# Mutating a minibinder against UDP-glucose 4-epimerase

We began with a helical minibinder of 94 residues that had no reliably predicted position on its target, UDP-glucose 4-epimerase from Cupriavidus sp. USMAA2-4. Every structure and binding effect here was computed, and none was measured.

Target sequence: MLGCLHNREASMANITLTTYRGIQVILEQKPGEDFCTGWIRYRDSRNGHPVSKPIQNDNGSSHFMSADDVVAAGRTLINTLFPAPE

Starting binder: DMEMVEFAEKQIKKLRKEAKKVSGDKELINFAVMRLRRSALKLYKRKMKEIKKSGGKKKATKKIRKEFKKEVKKAKKKRLKSFRRIVAIQKADQ

In silico complex, binder last:
């Protein structure tokens, strides 16, 4: 049996998909999983410490079947945390 | 099953080609391709189990192969749609 569809699946894919309002939205795909996850990363303006927050759907799950849903949810999280005056 | 593998590889190559028409972001293209490859591999393993359980009968194998091809095409369409939406989001951030 040839596993000829198997290629570089062991590679973790971590990409900075977008920087939205100066905040990183990071897309992540772990080996062997059908879902993807994501994080937002920024520096706390009050103390300068780096902050990473997981992106969650409406059910509170960090598991998304579509990468664009991770990105959309991440932008919503950013807007919730940092309401835009503009 | 070489027929299913060749079909899946063809769909993966099509996704890469179609994605290149939408964006030059090589990392995003590779991410989309990787996700389709994983989905196709999972579908392939499941369909091979179905063929084995059917005893390898010619009729059942043909039907299972048709189902596989349909599911891989659907997966490719979903990956391309997601890719286009991400590219649109990236452009809106400019």
């Amino acid at each position: 049996m040839l596993g000829c569809l198997h290629n570089r699946e062991a590679s973790m894919a971590n990409i900075t998909l977008t920087t939205y309002r100066g905040i990183q939205v990071i897309l992540e795909q772990k080996p062997g999983e059908d879902f993807c996850t994501g994080w937002i990363r920024y520096r706390d303006s009050r103390n300068g410490h780096p902050v990473s927050k997981p992106i969650q759907n409406d059910n509170g799950s960090s598991h998304f079947m579509s990468a664009d849903d991770v990105v959309a949810a991440g932008r919503t999280l950013i807007n919730t945390l940092f309401p835009a005056p503009e | 099953d070489m027929e299913m593998v060749e079909f899946a590889e063809k769909q993966i190559k099509k996704l890469r080609k179609e994605a290149k028409k939408v964006s030059g972001d090589k990392e995003l293209i590779n991410f989309a391709v990787m996700r389709l490859r994983r989905s196709a591999l999972k579908l392939y393993k499941r369909k091979m189990k179905e063929i084995k359980k059917s005893g390898g009968k010619k009729k059942a194998t043909k039907k299972i192969r048709k189902e596989f091809k349909k599911e891989v095409k659907k997966a490719k369409k979903k990956r391309l749609k997601s890719f286009r939406r991400i590219v649109a989001i990236q452009k809106a951030d400019q």

Each mutant was built on the best design so far and compared with it. Mutations always refer to the binder.

## R79L, S82R and I89V

We first changed three residues in helix 3, none with dependable contacts. Predicted binding, given these mutations, dropped. The mutant had no settled position either, so we kept the starting design.

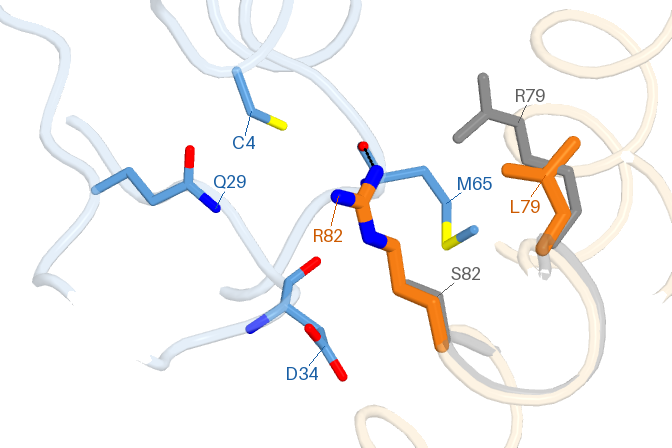
S82R and R79L near target C4, Q29, D34 and M65, with the old binder overlaid on the new pose, old side chains gray, new ones orange and target residues blue. Dashes in these pictures mark polar contacts in a single prediction; the text counts only contacts that most of the models share.

## F31Q, R37G and R85N

These mutations removed an aromatic ring and a positive charge from helix 2, and another charge from helix 3, all without known partners. The computed result was weaker binding. Glycine can destabilize a helix, but no reliable complex emerged to support an explanation.

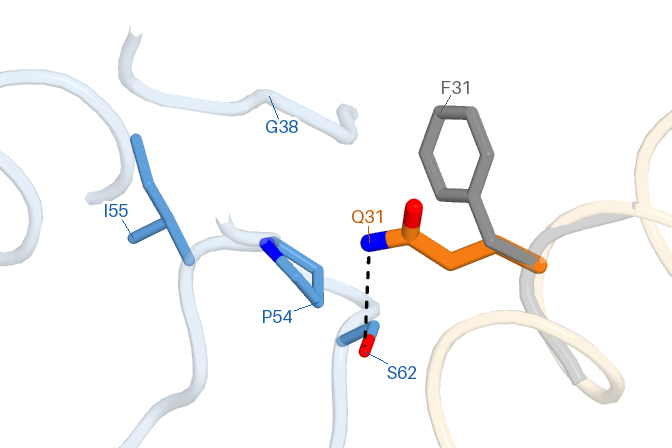
F31Q near target G38, P54, I55 and S62, with the old binder overlaid on the new pose.

## R35F

Here an arginine in helix 2, with no established contacts, became aromatic. For this mutant, predicted affinity declined. Its placement remained uncertain, and so did the cause.

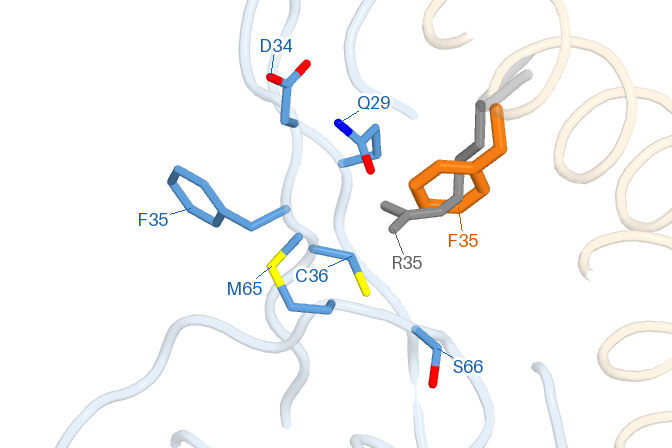
R35F with target Q29, D34, F35, C36, M65 and S66.

## S82D and I86K

Next, opposite charges replaced two helix 3 residues whose partners were unknown. The model indicated impaired binding. The new charges could have paired along the helix, but the binder still found no definite site.

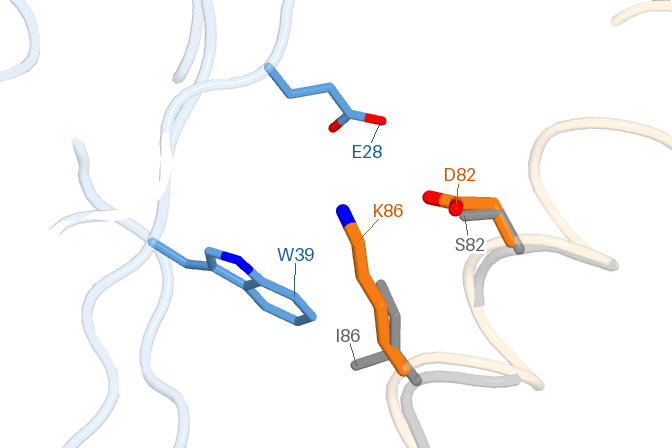
I86K and S82D near target E28 and W39, with the old binder overlaid on the new pose.

## R35E, K42L and Q90G

This mutant reversed one charge and removed another in helix 2, and put glycine in helix 3, again at positions without assigned contacts. Binding was predicted to fall. No trustworthy interface appeared to tell us why.

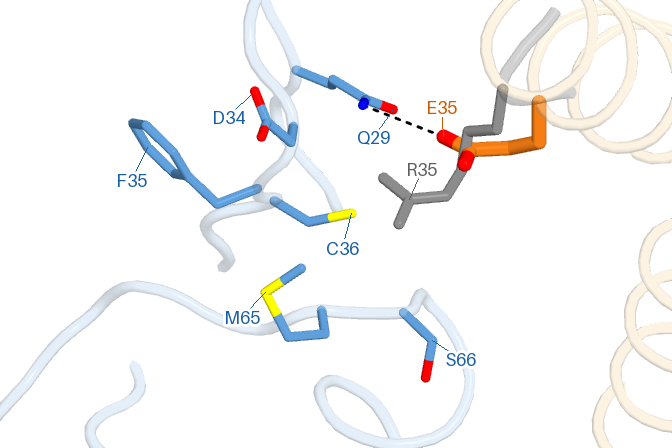
R35E with target Q29, D34, F35, C36, M65 and S66.

## M34R and I89S

Two hydrophobic residues in helices 2 and 3, neither with a known partner, became polar. The calculation gave weaker binding, with placement still unresolved. We stayed with the starting design.

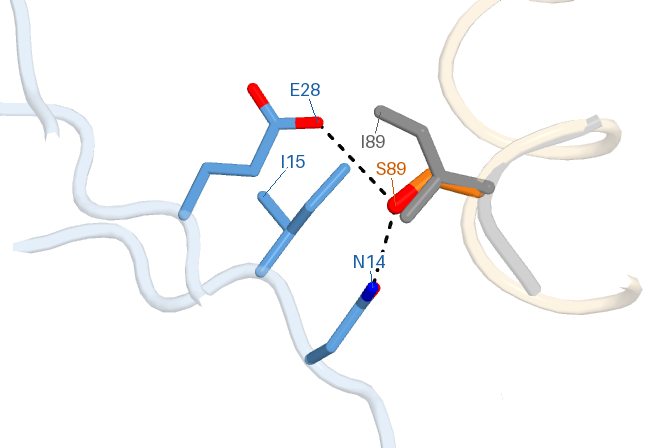
I89S near target N14, I15 and E28, with the old binder overlaid on the new pose.

## E27D

This mutation shortened an acidic side chain in helix 2 that had no defined contacts. For this mutant, predicted affinity improved greatly, and it became the best design so far.

The binder now sat in a well-defined position, with D27 against target I15. Aspartate often stabilizes the start of a helix, so it may have steadied helix 2. That is an inference, since the local contact hardly explained so large a gain.

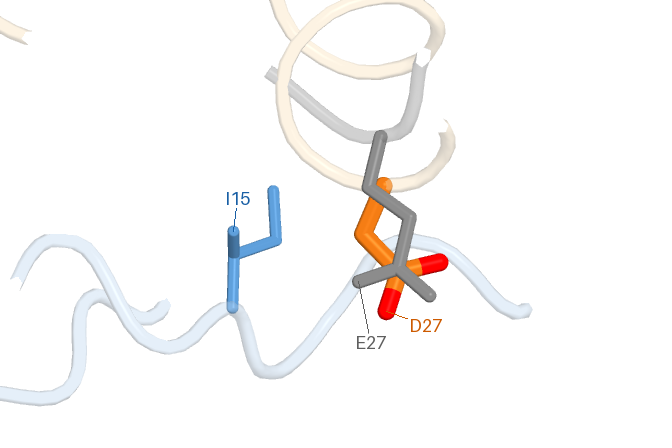
E27D beside target I15.

## E9I and S82Y

Binder E9 in helix 1 lay against target C4, while S82 in helix 3 hydrogen-bonded to target D68. With both replaced, the model indicated severely impaired binding. The defined pose disappeared. Tyrosine may have been too bulky for the serine's place, though isoleucine could equally have been responsible.

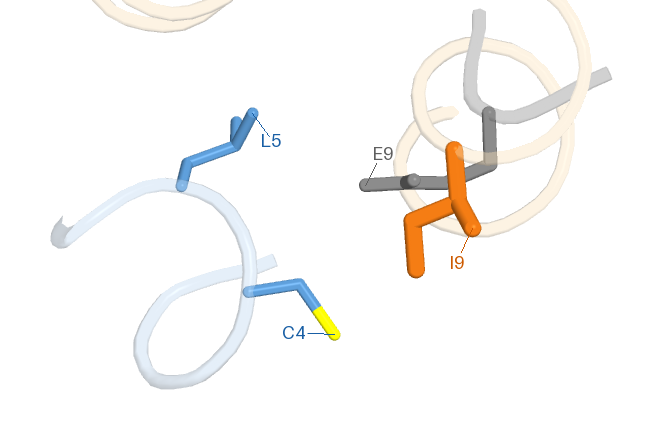
E9I with target C4 and L5.

## I12V, F31M and R37H

Binder I12 grazed target L5, and F31 nestled among target I15, L27, Q29 and A67. Binder R37 rested on target L5 and R8, despite sharing the latter's charge. Predicted binding, given these mutations, dropped sharply, and the placement became unreliable. Flexible methionine plausibly filled the hydrophobic patch less well than the ring, but its effect was not isolated.

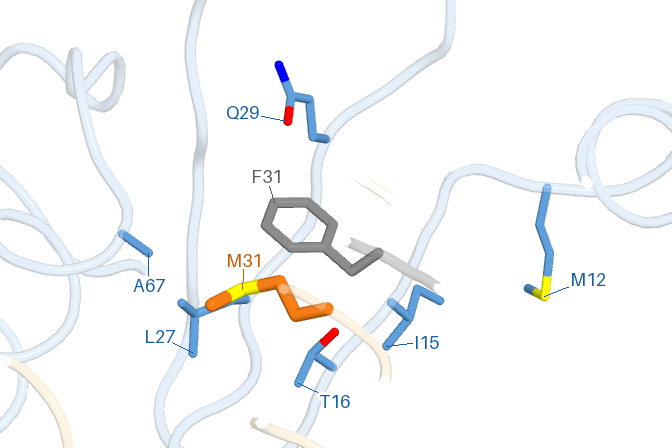
F31M with target M12, I15, T16, L27, Q29 and A67.

## L41P, Y44V and Q90N

In helix 2, L41 touched target H6 and Y44 touched target L2. In helix 3, Q90 lay over target L17 and T18, hydrogen-bonding to the L17 backbone. The computed result was far weaker binding, with no dependable pose. Proline probably disrupted helix 2, although the shorter valine and asparagine could also have fallen short of their partners.

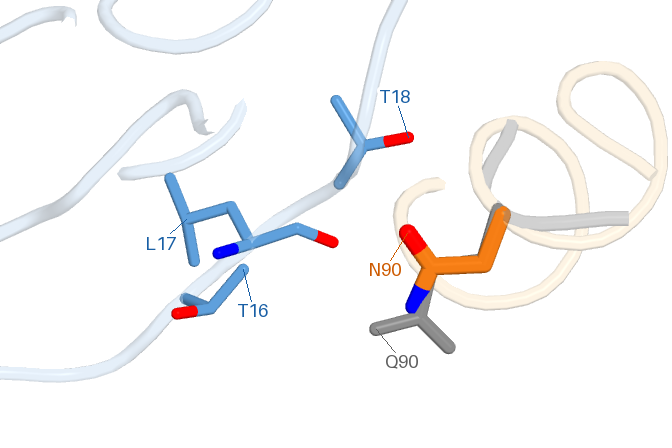
Q90N with target T16, L17 and T18, the mutant overlaid on the earlier design's pose.

## K45R and Q90R

Binder K45 only brushed target H6, while Q90 held the backbone of target L17. For this mutant, predicted affinity improved, and we carried both arginines forward.

R45 still only brushed target H6, but R90 kept the earlier contacts and added hydrogen bonding to the backbone of target T16. Arginine's reach and multiple donors suit exposed carbonyls along a strand, a plausible explanation even though the mutations came together.

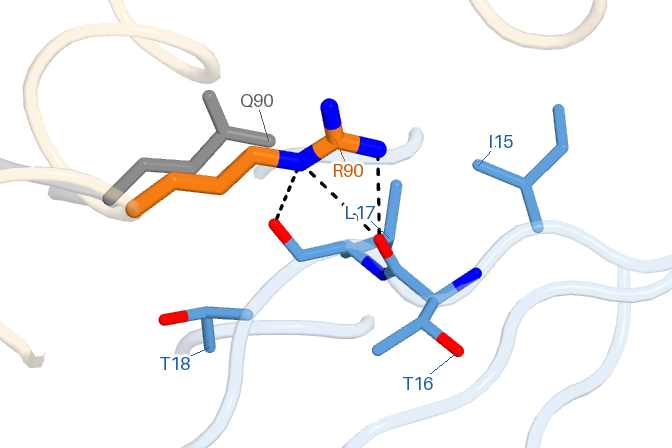
Q90R with target I15, T16, L17 and T18.

## V72T

V72, in helix 3, made no lasting contact with the target. The model indicated impaired binding for the threonine mutant. T72 made none either, but binder M34 lost its packing against target M12. A polar group here may have disturbed the binder's own packing and shifted helix 2.

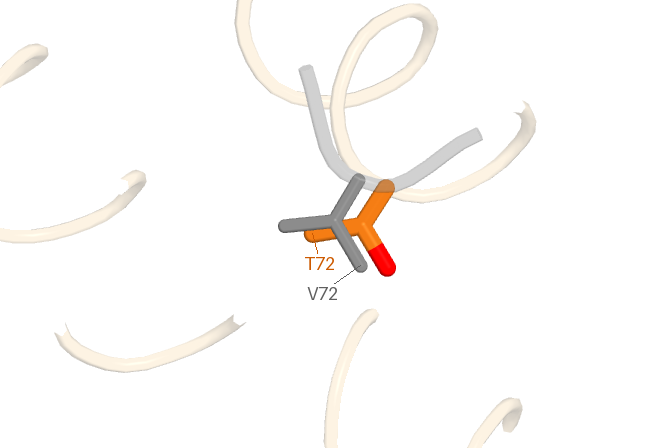
V72T, with no target residue close enough to be drawn.

## E9Q, A40M and I89L

Binder E9 now hydrogen-bonded to the backbone of target C4 and L5, and packed against C4. Binder A40 skimmed target L5, while I89 sat on target T18 and V71. Predicted binding, given these mutations, dropped steeply, and the pose became uncertain. Glutamine may have held the backbone less well, methionine may have crowded the interface, or leucine may have fitted poorly.

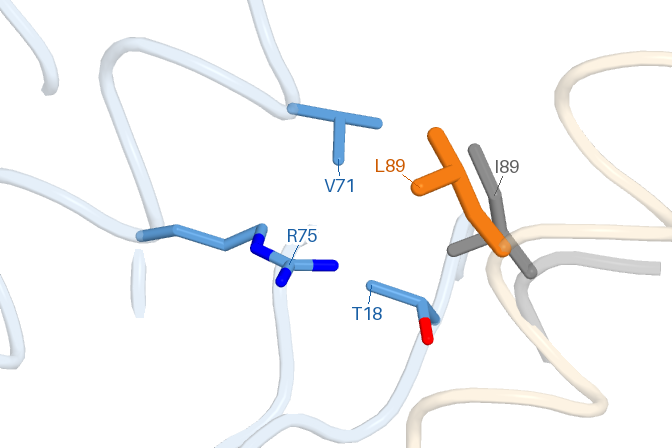
I89L with target T18, V71 and R75.

## N30D, A32Y and F83H

In helix 2, N30 grazed target M12, while A32 had no steady partner, and neither did F83 in helix 3. The computed result was tighter binding, making this the best design so far.

D30 still grazed target M12, Y32 just reached target A67, and H83 stayed out of steady contact. Binder L28 also gained packing against target I15. Helix 2 may have seated better, but we could not credit any one mutation.

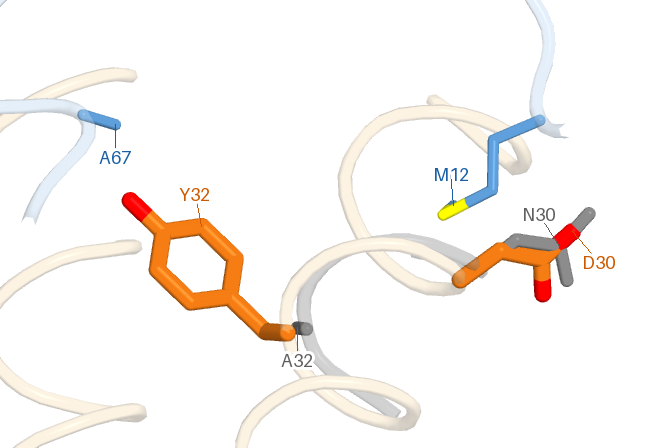
N30D and A32Y with target M12 and A67.

## M34K

Binder M34, in helix 2, packed against target E9, M12 and Q29. For the lysine mutant, predicted affinity declined.

K34 only brushed target S11 and K30. Although binder F31 gained contact with target C36, binder R35 lost its hydrogen bond to target Q29, and R38 its salt bridge to target E9. Charged lysine apparently could not replace methionine's packing, and neighboring interactions suffered too.

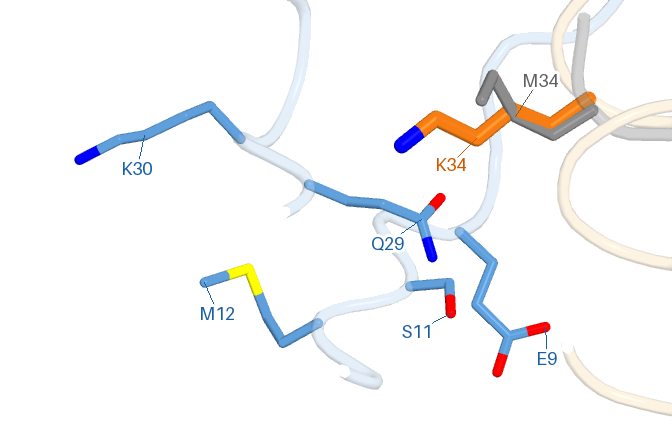
M34K with target E9, S11, M12, Q29 and K30.

## R38P and A40E

Binder R38 packed against target E9, formed a salt bridge with it, and hydrogen-bonded to the backbone of target K30 and E33. Binder A40 lightly touched target L5. The model indicated severely impaired binding, and the defined pose vanished. Proline could supply none of that polar bonding and probably distorted helix 2, while glutamate beside a leucine may have added to the cost.

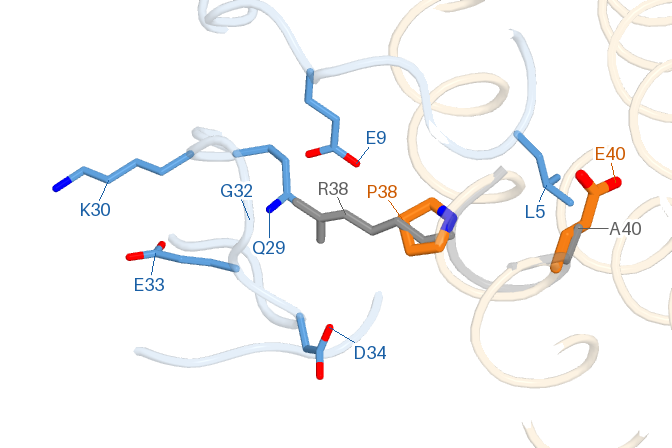
R38P and A40E with target L5, E9, Q29, K30, G32, E33 and D34, the mutant overlaid on the earlier design's pose.

## M2D, V33I and R37K

Binder M2 and V33 had no persistent partners, whereas R37 hydrogen-bonded to the backbone of target C4 and lay against L5. Predicted binding, given these mutations, stayed about level, and we did not adopt them.

D2 and I33 also lacked steady contacts, and K37 only skimmed target C4 and L5. Either that hydrogen bond contributed little or the other mutations compensated.

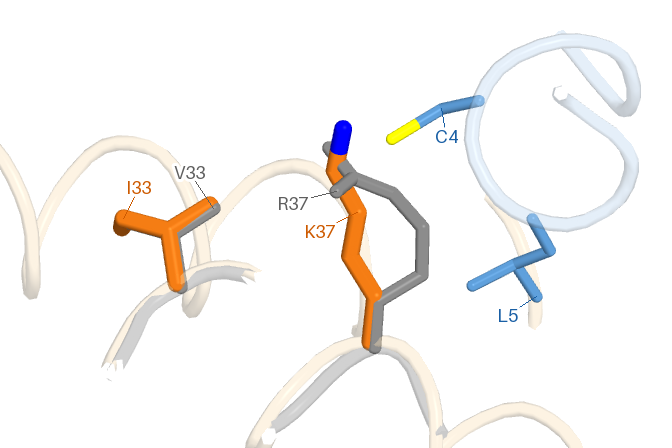
R37K and V33I with target C4 and L5.

## R45N and D93E

Binder R45 brushed target H6. D93, at the end of helix 3, hydrogen-bonded to target T18, packed against Y20 and formed a salt bridge with R75. The computed result was weaker binding.

N45 had no steady contact, and E93 kept target Y20 and R75 but lost the bond to T18. Aspartate's shorter reach may have suited that spot, though the mutation at 45 could also have mattered.

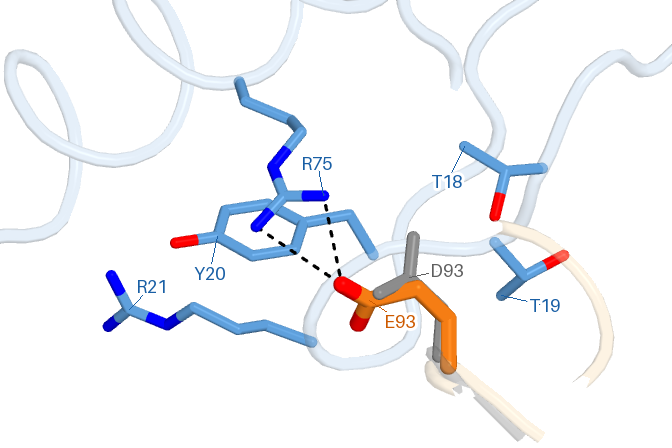
D93E with target T18, T19, Y20, R21 and R75.

## What the predictions favored

The best design overall carried E27D, N30D, A32Y, K45R, F83H and Q90R. It had a confidently modelled interface and far better predicted binding than the start.

Its sequence: DMEMVEFAEKQIKKLRKEAKKVSGDKDLIDFYVMRLRRSALKLYRRKMKEIKKSGGKKKATKKIRKEFKKEVKKAKKKRLKSHRRIVAIRKADQ

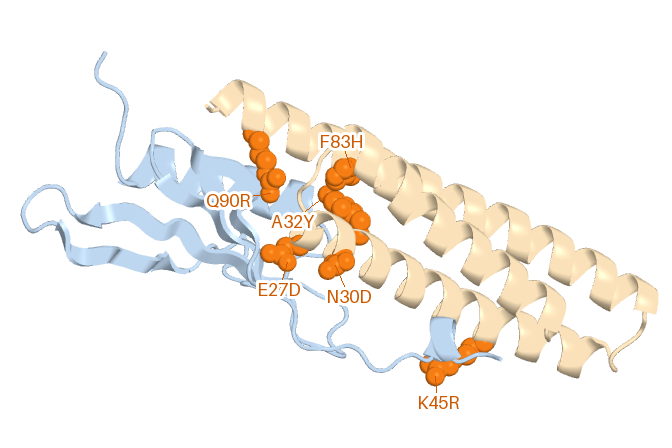
The whole final complex, with the target pale blue, the binder pale orange and side chains that differ from the start as orange spheres.

The predictions favored aspartate at binder position 27, the one mutation shown to help by itself. Along helix 2, they favored hydrophobic packing, with L28 and F31 against target I15, F31 also against L27 and Q29, and M34 against target E9, M12 and Q29. Beside these, binder R35 and R38 supplied donors for the target's loop backbone, while R38 and K42 paired with target E9 and D34, respectively. Binder V5, A8, L41 and Y44 offered nonpolar surface to target L2 and L5, with binder E9 against target C4.

On helix 3, the favored design placed small, polar S82 and positive R85 at target D68, hydrophobic I86 on target A67, and I89 on target T18 and V71. Long R90 bonded to the backbone of target T16 and L17, and short, acidic D93 joined target T18, Y20 and R75.

The predictions argued against lysine at binder position 34 and threonine at 72. Less directly, because several mutations came together, they argued against proline within helix 2, losing the ring at 31, and replacing the glutamate at 9 or the serine at 82.